# Designing a minibinder for a spider gag domain protein

The target was the retrotransposon gag domain-containing protein of Araneus ventricosus.

Target sequence, possibly a single domain of the protein: MTLPESLQLEPFNAEVETFASYLDQLEMFFETNNVPDDKVPTVITLLLVKTFALLTNLVESVEPKDKSFQELTAILEKQLNPNTLVISERFRFHKLNQTEGESVAEFCIQLKKLSTNCEFGHLLNDSLRDRFVCGLRSETIQKKL

Starting binder sequence: SDEEYDELFNEIKDDLEEDGVELDDRIMSAIESVFNFAKRFGIRDPRIITILVLTGVLAVLLQ

Predicted structure:
């Protein structure tokens, strides 16, 4: 890295550019500096925390009466909170499969654990049942020896 | 894989519409830009992708 090493990696500022343009700049930065692909998610996460602070300040300075604006800001704050990420937790839930070596009981525990943040409400038991059936390994019958 | 990205893409679109966001050309372009970027760098974590999409959508609404 040339001096100063962090100068080229600013958080997104919606006052000066589109988000698409910012993503293009990030791509150029990662390529130019040979950032390893397994480090990119970490760098992006740090930038997004700072970007959220900037966006929150901008939202407060714009007419915040639009329900969509207020709802998206609340969702973003919630997504950055370690307690809940409903959209991503539902996605993770719907992708959860029994892993090799995992018992059926362990799989059920993982399903219940992941469902905690999915806000399924009254559909919880149906969601658990459906994912359990869909996520069982095809080789589970073979392990009944 | 492209199928996992497509599933998440559709789920995010549905959730945005439930929250009252109109999916006009500017919003859709922002979402697509995020997914192209995520595919480029192998970002598969739905949490990170969702935060990127919400950032892009808010940026469009501010303009």
């Amino acid at each position: 890295m040339t001096l100063p090493e962090s100068l080229q990696l600013e958080p997104f500022n919606a006052e000066v550019e589109t988000f698409a343009s910012y993503l293009d700049q990030l791509e150029m930065f990662f390529e130019t500096n040979n950032v390893p692909d397994d480090k990119v998610p970490t760098v992006i996460t740090l930038l997004l925390v700072k970007t959220f602070a900037l966006l929150t300040n901008l939202v407060e300075s714009v007419e915040p009466k639009d329900k969509s604006f207020q709802e998206l800001t609340a969702i973003l704050e919630k997504q950055l909170n370690p307690n809940t990420l409903v959209i991503s937790e539902r996605f993770r839930f719907h992708k959860l499969n029994q892993t090799e070596g995992e018992s059926v009981a362990e799989f059920c525990i993982q399903l219940k654990k992941l469902s905690t943040n999915c806000e399924f409400g009254h559909l919880l038991n149906d969601s658990l049942r459906d994912r359990f059936v869909c996520g069982l390994r095809s080789e589970t019958i073979q392990k009944k020896l | 894989s492209d199928e996992e990205y497509d599933e998440l893409f559709n789920e995010i679109k549905d959730d945005l519409e439930e929250d009252g966001v109109e999916l006009d050309d500017r919003i859709m372009s922002a979402i697509e830009s995020v997914f192209n970027f995520a595919k480029r760098f192998g970002i598969r974590d739905p949490r990170i992708i969702t935060i990127l999409v919400l950032t892009g959508v808010l940026a469009v609404l501010l303009q």

All structures and effects on binding described here were computed, not measured.

## Helices 2 and 3 and the neighboring loops

The first variant combined A59->V and L61->F in the binder's helix 3, where A59 rested against target F12 and L61 against target F69. The pair was expected to reduce affinity. The variant could not be placed reliably on the target, so crowding by the larger side chains was only a possible explanation.

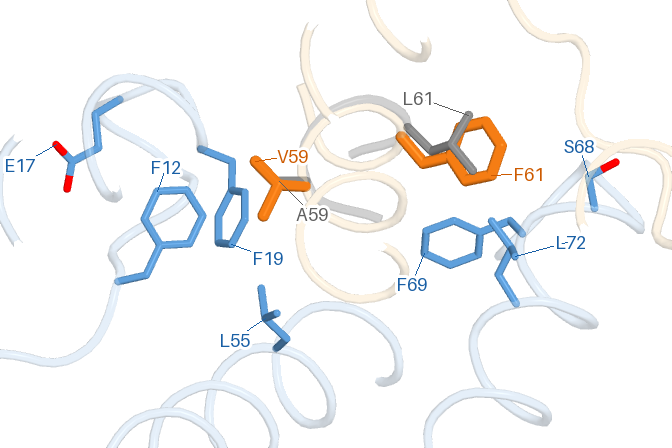
A59->V and L61->F near target F12 and F69, with old side chains in gray, new ones in orange and target residues in blue. Here and below, any dashes link polar atoms that lie close in one sampled model; the description keeps to bonds found in a majority of the models.

D19->E and F37->A were also made in the starting design. Binder D19, in helix 1, lay near the like charge of target E71, while F37, in helix 2, packed against target L23, L26, E27, F30 and I44. Predicted affinity fell, and no dependable complex emerged. Alanine probably left the ring's largely hydrophobic site unfilled, and glutamate preserved the unfavorable charge.

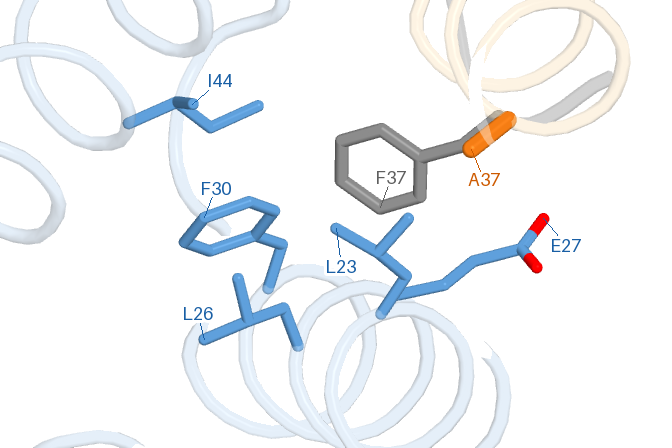
F37->A among target L23, L26, E27, F30 and I44.

The next variant carried R40->N and P46->I. In helix 2, binder R40 formed salt bridges with target E27 and E31; P46, at the start of helix 3, touched target S88 and F91. These edits were expected to reduce affinity. With the binding arrangement uncertain, neither could be singled out as the cause.

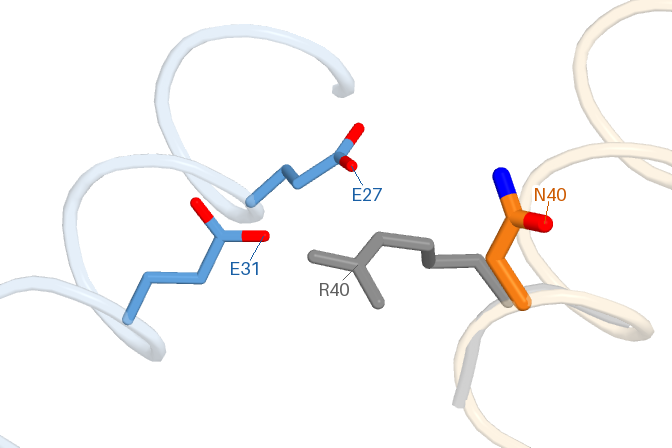
R40->N beside target E27 and E31, with the variant overlaid on the earlier pose.

R40->Y replaced the same arginine, alongside L58->A in helix 3, where the binder's leucine met target F69, L72 and L76. Lower affinity was predicted. No trustworthy contacts were available, but trimming leucine to a methyl group plausibly left that hydrophobic surface poorly covered.

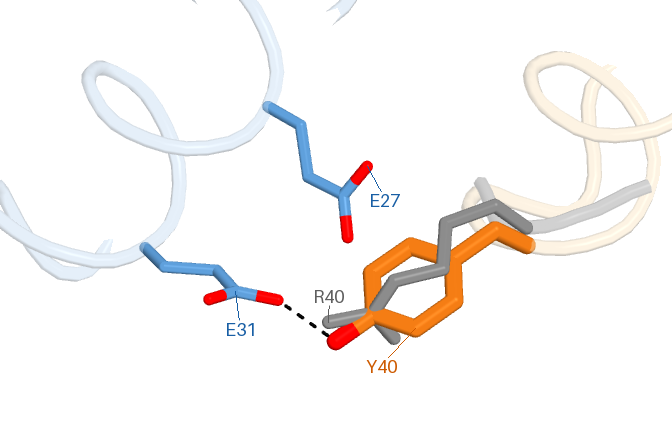
R40->Y beside target E27 and E31.

Another variant paired L16->F with F41->M. Binder L16, in helix 1, grazed target L72, and F41, in helix 2, lay against target E27, F30 and V40. Affinity was expected to stay about the same, so the starting design remained the best design so far. M41 reached the same partners, suggesting that a flexible hydrophobic chain could stand in for the ring. F16 made no lasting contact, and binder R40 lost its salt bridge to target E31.

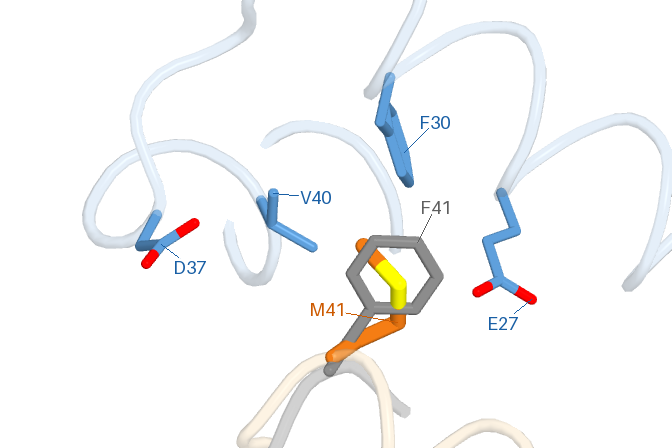
F41->M near target E27, F30 and V40.

F37->L and R40->E together altered the binder's ring beside target L23 and I44 and its salt bridges to target E27 and E31. The prediction was reduced affinity, with no well-defined complex. Glutamate may have been repelled by the acidic patch, and leucine may have filled the ring's site incompletely.

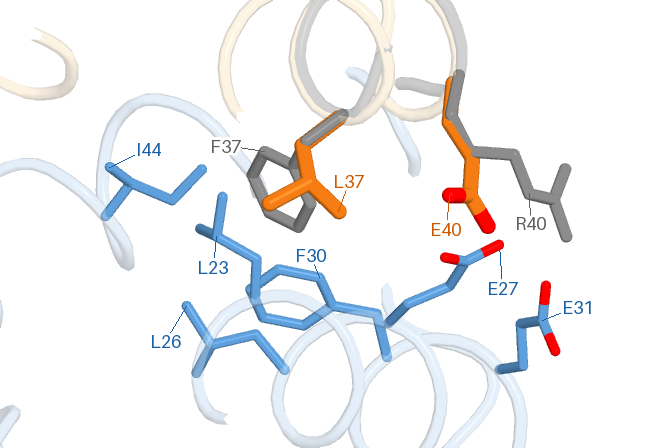
F37->L and R40->E near target L23, E27, E31 and I44, with the variant overlaid on the earlier pose.

## Helix 1 and the middle of helix 3

D15->Q changed a helix 1 residue with no persistent target contact, and G56->D a helix 3 residue that brushed target F19. This combination was expected to reduce affinity. Its position on the target was unresolved, though forcing a charge into a tight space beside an aromatic ring seemed the likelier problem.

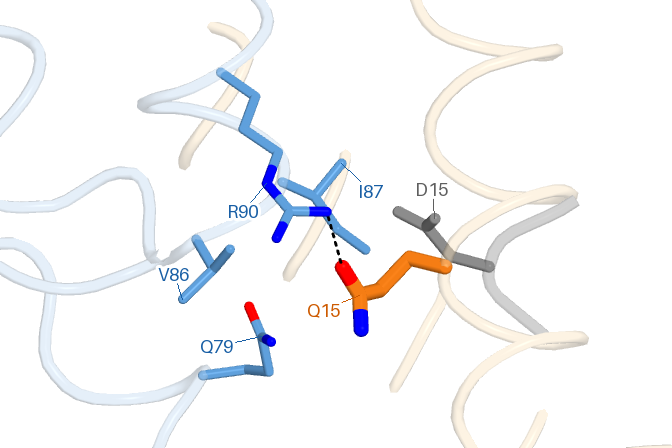
D15->Q with target Q79, V86, I87 and R90.

F41->M returned, now with T55->I. Binder F41 contacted target E27, F30 and V40, while T55, midway along helix 3, touched target F12 and F19. The variant was expected to enhance affinity and became the best design so far. Both new residues kept those partners, and I55 also reached target L48, T51 and L76. Binder L16 settled against target L72. The broader hydrophobic packing may have helped in this setting, although neither edit was tested alone.

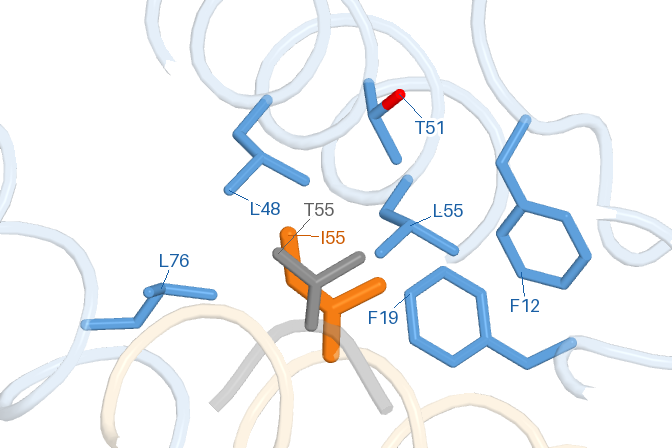
T55->I among target F12, F19, L48, T51 and L76.

On that design, L16->A shortened the side chain against target L72, and I55->E replaced the isoleucine among target F12, F19, L48, T51 and L76. Predicted affinity dropped sharply, and the binder had no reliable placement. Burying a carboxylate among mostly nonpolar residues strips away its water with little in return, which probably compounded the loss of the leucine.

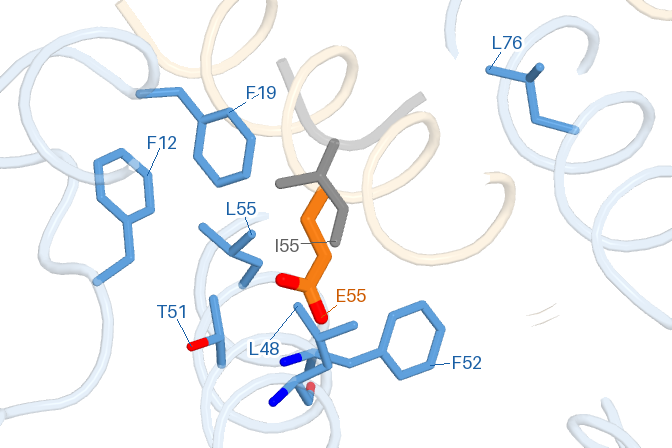
I55->E among target F12, F19, L48 and L76.

D19->N and I51->P came next. Binder D19 still sat near target E71, and I51, in helix 3, packed against target L48, L76, Q79 and L80. Enhanced affinity was predicted, and both edits were carried forward. N19 lightly touched target S68, E71, L72 and I75, while P51 kept firm contact only with target L80. Relief of charge repulsion was a plausible contributor. Proline usually disturbs a helix, and its reduced contacts did not explain the gain.

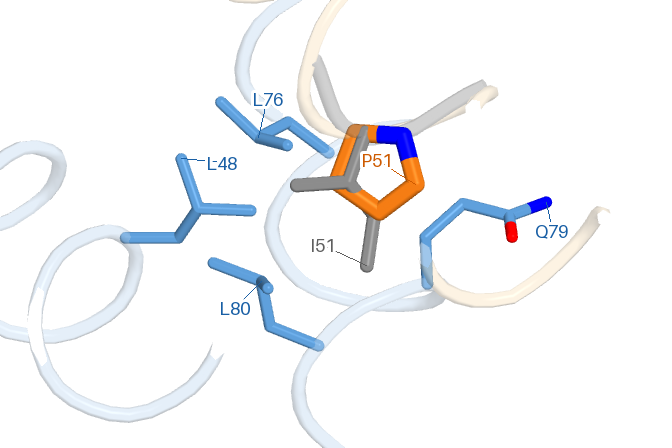
I51->P near target L48, L76, Q79 and L80.

L16->I and L58->M exchanged two binder leucines, the first against target L72 and the second against target F69, L72 and T73. Little change in affinity was expected, and neither edit was kept. I16 lost steady contact, whereas M58 added target L76. The effects may have offset each other, or both sites may simply have tolerated similar hydrophobic residues.

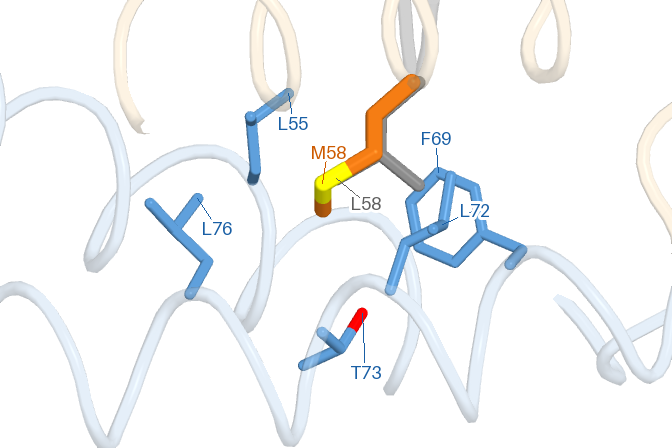
L58->M among target F69, L72, T73 and L76.

The following variant joined V21->S to R40->M. Binder V21, in the loop after helix 1, leaned on target L72, and R40 retained a salt bridge to target E27. The edits were expected to reduce affinity greatly. No credible arrangement was found, but a small polar serine would probably cover the target's leucine poorly. Methionine's share of the loss could not be separated.

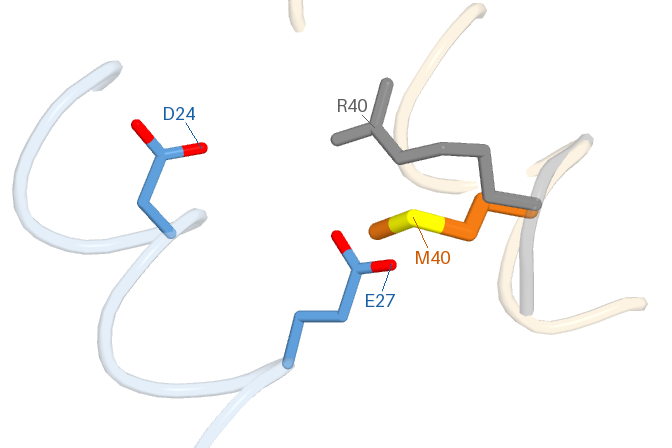
R40->M near target D24 and E27, with the variant overlaid on the earlier pose.

L16->K was tried with I55->V. Binder L16 touched target L72, and I55 now contacted target F12, F19, T51, L55 and L76. Computed affinity declined. The binder shifted, leaving V55 against target F19, L48 and L76, and neither K16 nor V21 packed against target L72. Uncovering that leucine may have mattered more than shortening residue 55.

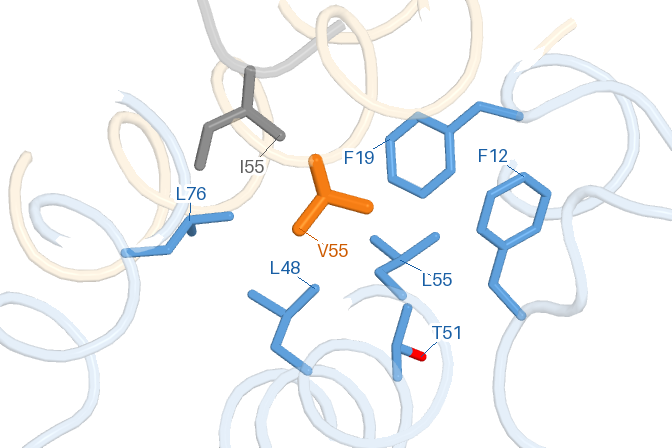
I55->V near target F19, L48 and L76, with the old binder overlaid on the new pose.

N19->Y and L52->V changed an asparagine that skimmed the target around E71 and a helix 3 leucine seated on target F19, I44 and L48. A reduction in affinity was expected. Y19 packed against target L72 and I75, but V52 no longer reached target I44, and the binder also lost packing from P51 to target L80 and from I55 to target F12. The tyrosine's new contacts apparently did not compensate for a looser helix 3.

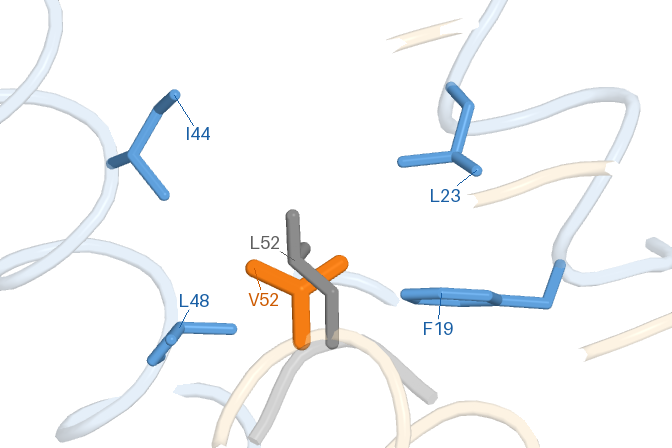
L52->V near target F19, I44 and L48.

R40->N was then combined with I55->T, which restored the original threonine. Binder R40 paired with target E27, and I55 lay among target F12, F19, T51, L55 and L76. This variant was expected to enhance affinity, making it the best design so far. N40 touched target E27 without a salt bridge, T55 met target F19 and L48, and binder S33 regained target A20. These contacts did not readily explain the gain. Asparagine had earlier appeared in a losing pair and isoleucine in a winning one, so accompanying edits probably mattered.

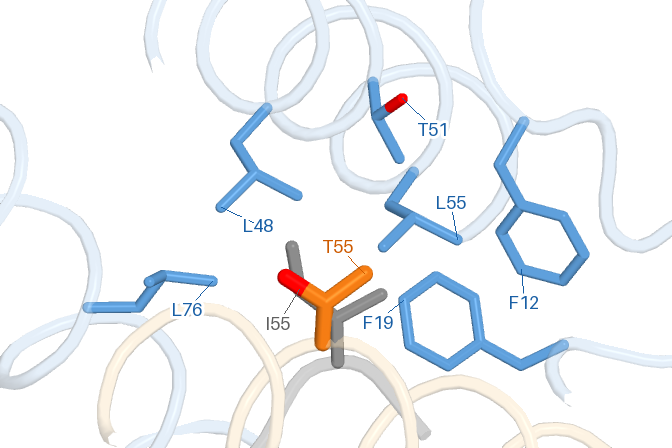
I55->T among target F12, F19, L48 and L76.

## The target surface from F69 to L80

P51->K and L61->E introduced charges into helix 3, where binder P51 now only brushed target L48, L76, Q79 and L80, and L61 rested on target F69. A large loss of affinity was predicted, without a clear binding geometry. Both charges would have faced mostly nonpolar surroundings, a likely mismatch.

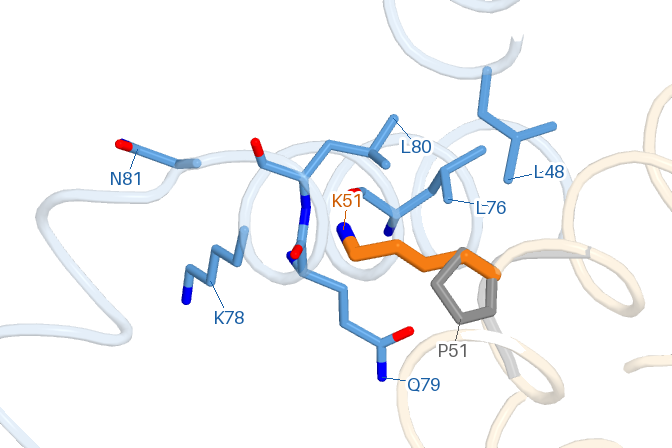
P51->K near target L48, L76, Q79 and L80, with the variant overlaid on the earlier pose.

V21->Q and L54->M altered the binder's loop contact with target L72 and its helix 3 contact with target I75 and L76. Together they were expected to reduce affinity substantially. M54 kept both partners, but Q21 only grazed target L72, and binder L52 lost target F19. As with serine earlier, a polar replacement for V21 was a reasonable suspect, though it was not isolated.

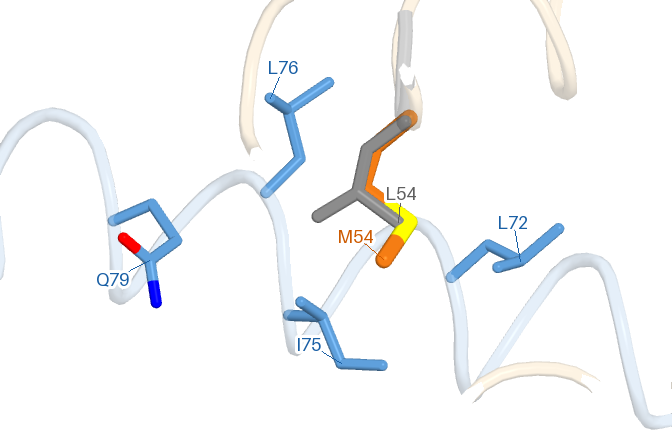
L54->M near target L72, I75, L76 and Q79.

L52->N and L61->R replaced one binder leucine against target F19, I44 and L48 and another against target F69. Affinity was predicted to fall steeply. The complex could not be modelled with confidence, but an amide and a charged side chain were probably poor substitutes on these hydrophobic patches.

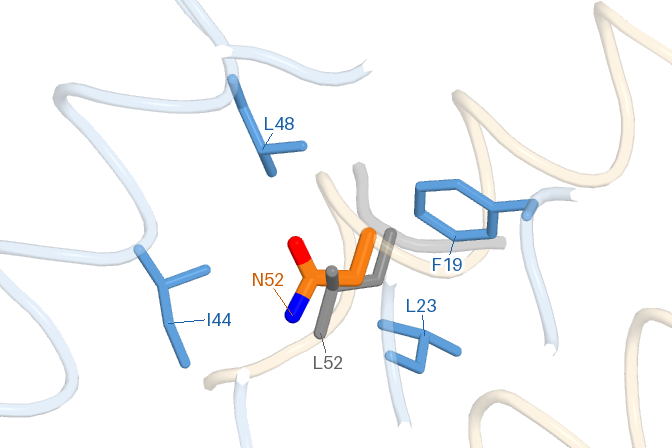
L52->N near target F19, I44 and L48, with the variant overlaid on the earlier pose.

L16->Q and V57->L both concerned target L72, which binder L16 contacted firmly and V57, in helix 3, only faintly. The pair was expected to reduce affinity greatly, and no reliable placement emerged. Glutamine may have weakened the hydrophobic cover, while the larger residue at 57 may have crowded it.

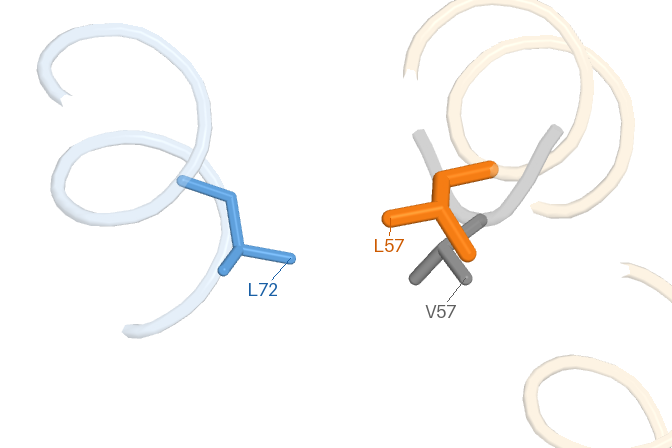
V57->L beside target L72, with the variant overlaid on the earlier pose.

## The interface as a whole

The best design overall carried D19->N, R40->N, F41->M and I51->P, with position 55 back at threonine. It was expected to enhance affinity greatly over the start, and its interface was predicted with confidence.

Final binder sequence: SDEEYDELFNEIKDDLEENGVELDDRIMSAIESVFNFAKNMGIRDPRIITPLVLTGVLAVLLQ

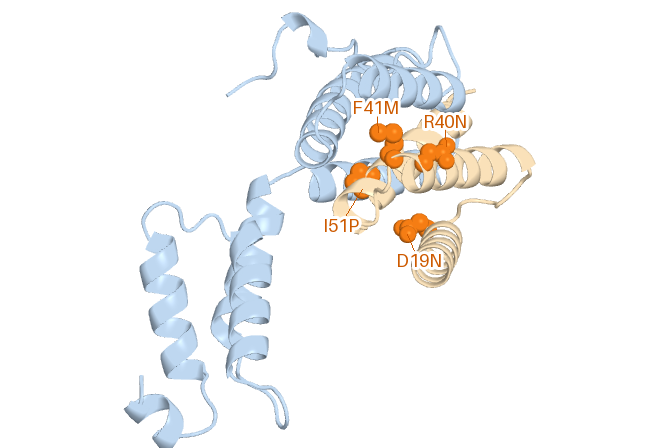
The final complex, with the target in pale blue, the binder in pale orange and the side chains changed by D19->N, R40->N, F41->M and I51->P as orange spheres.

The predictions favored a broad hydrophobic face on binder helix 3: L52 against target F19, I44 and L48, L54 against target I75 and L76, and L58, L61 and L62 around target F69. Binder I48 covered target P41 and I44, and the small A59 met target F12. Position 55 accommodated threonine or isoleucine, depending on context. On helix 2, the favored residues were an aromatic F37 against target L23, L26 and I44, and methionine or phenylalanine at 41 against target F30 and V40. Hydrophobic residues at binder positions 16 and 21 were preferred beside target L72.

Near the acidic target residues E71 and E27, the best design used neutral asparagines at binder positions 19 and 40, so the original salt bridges appeared dispensable. Because edits came in pairs, each single-position preference remained an inference. Overall, the predictions argued against alanine at binder positions 16, 37 or 58, polar replacements at 16, 21 or 52, an acid at 40, and charges at 51, 55, 56 or 61.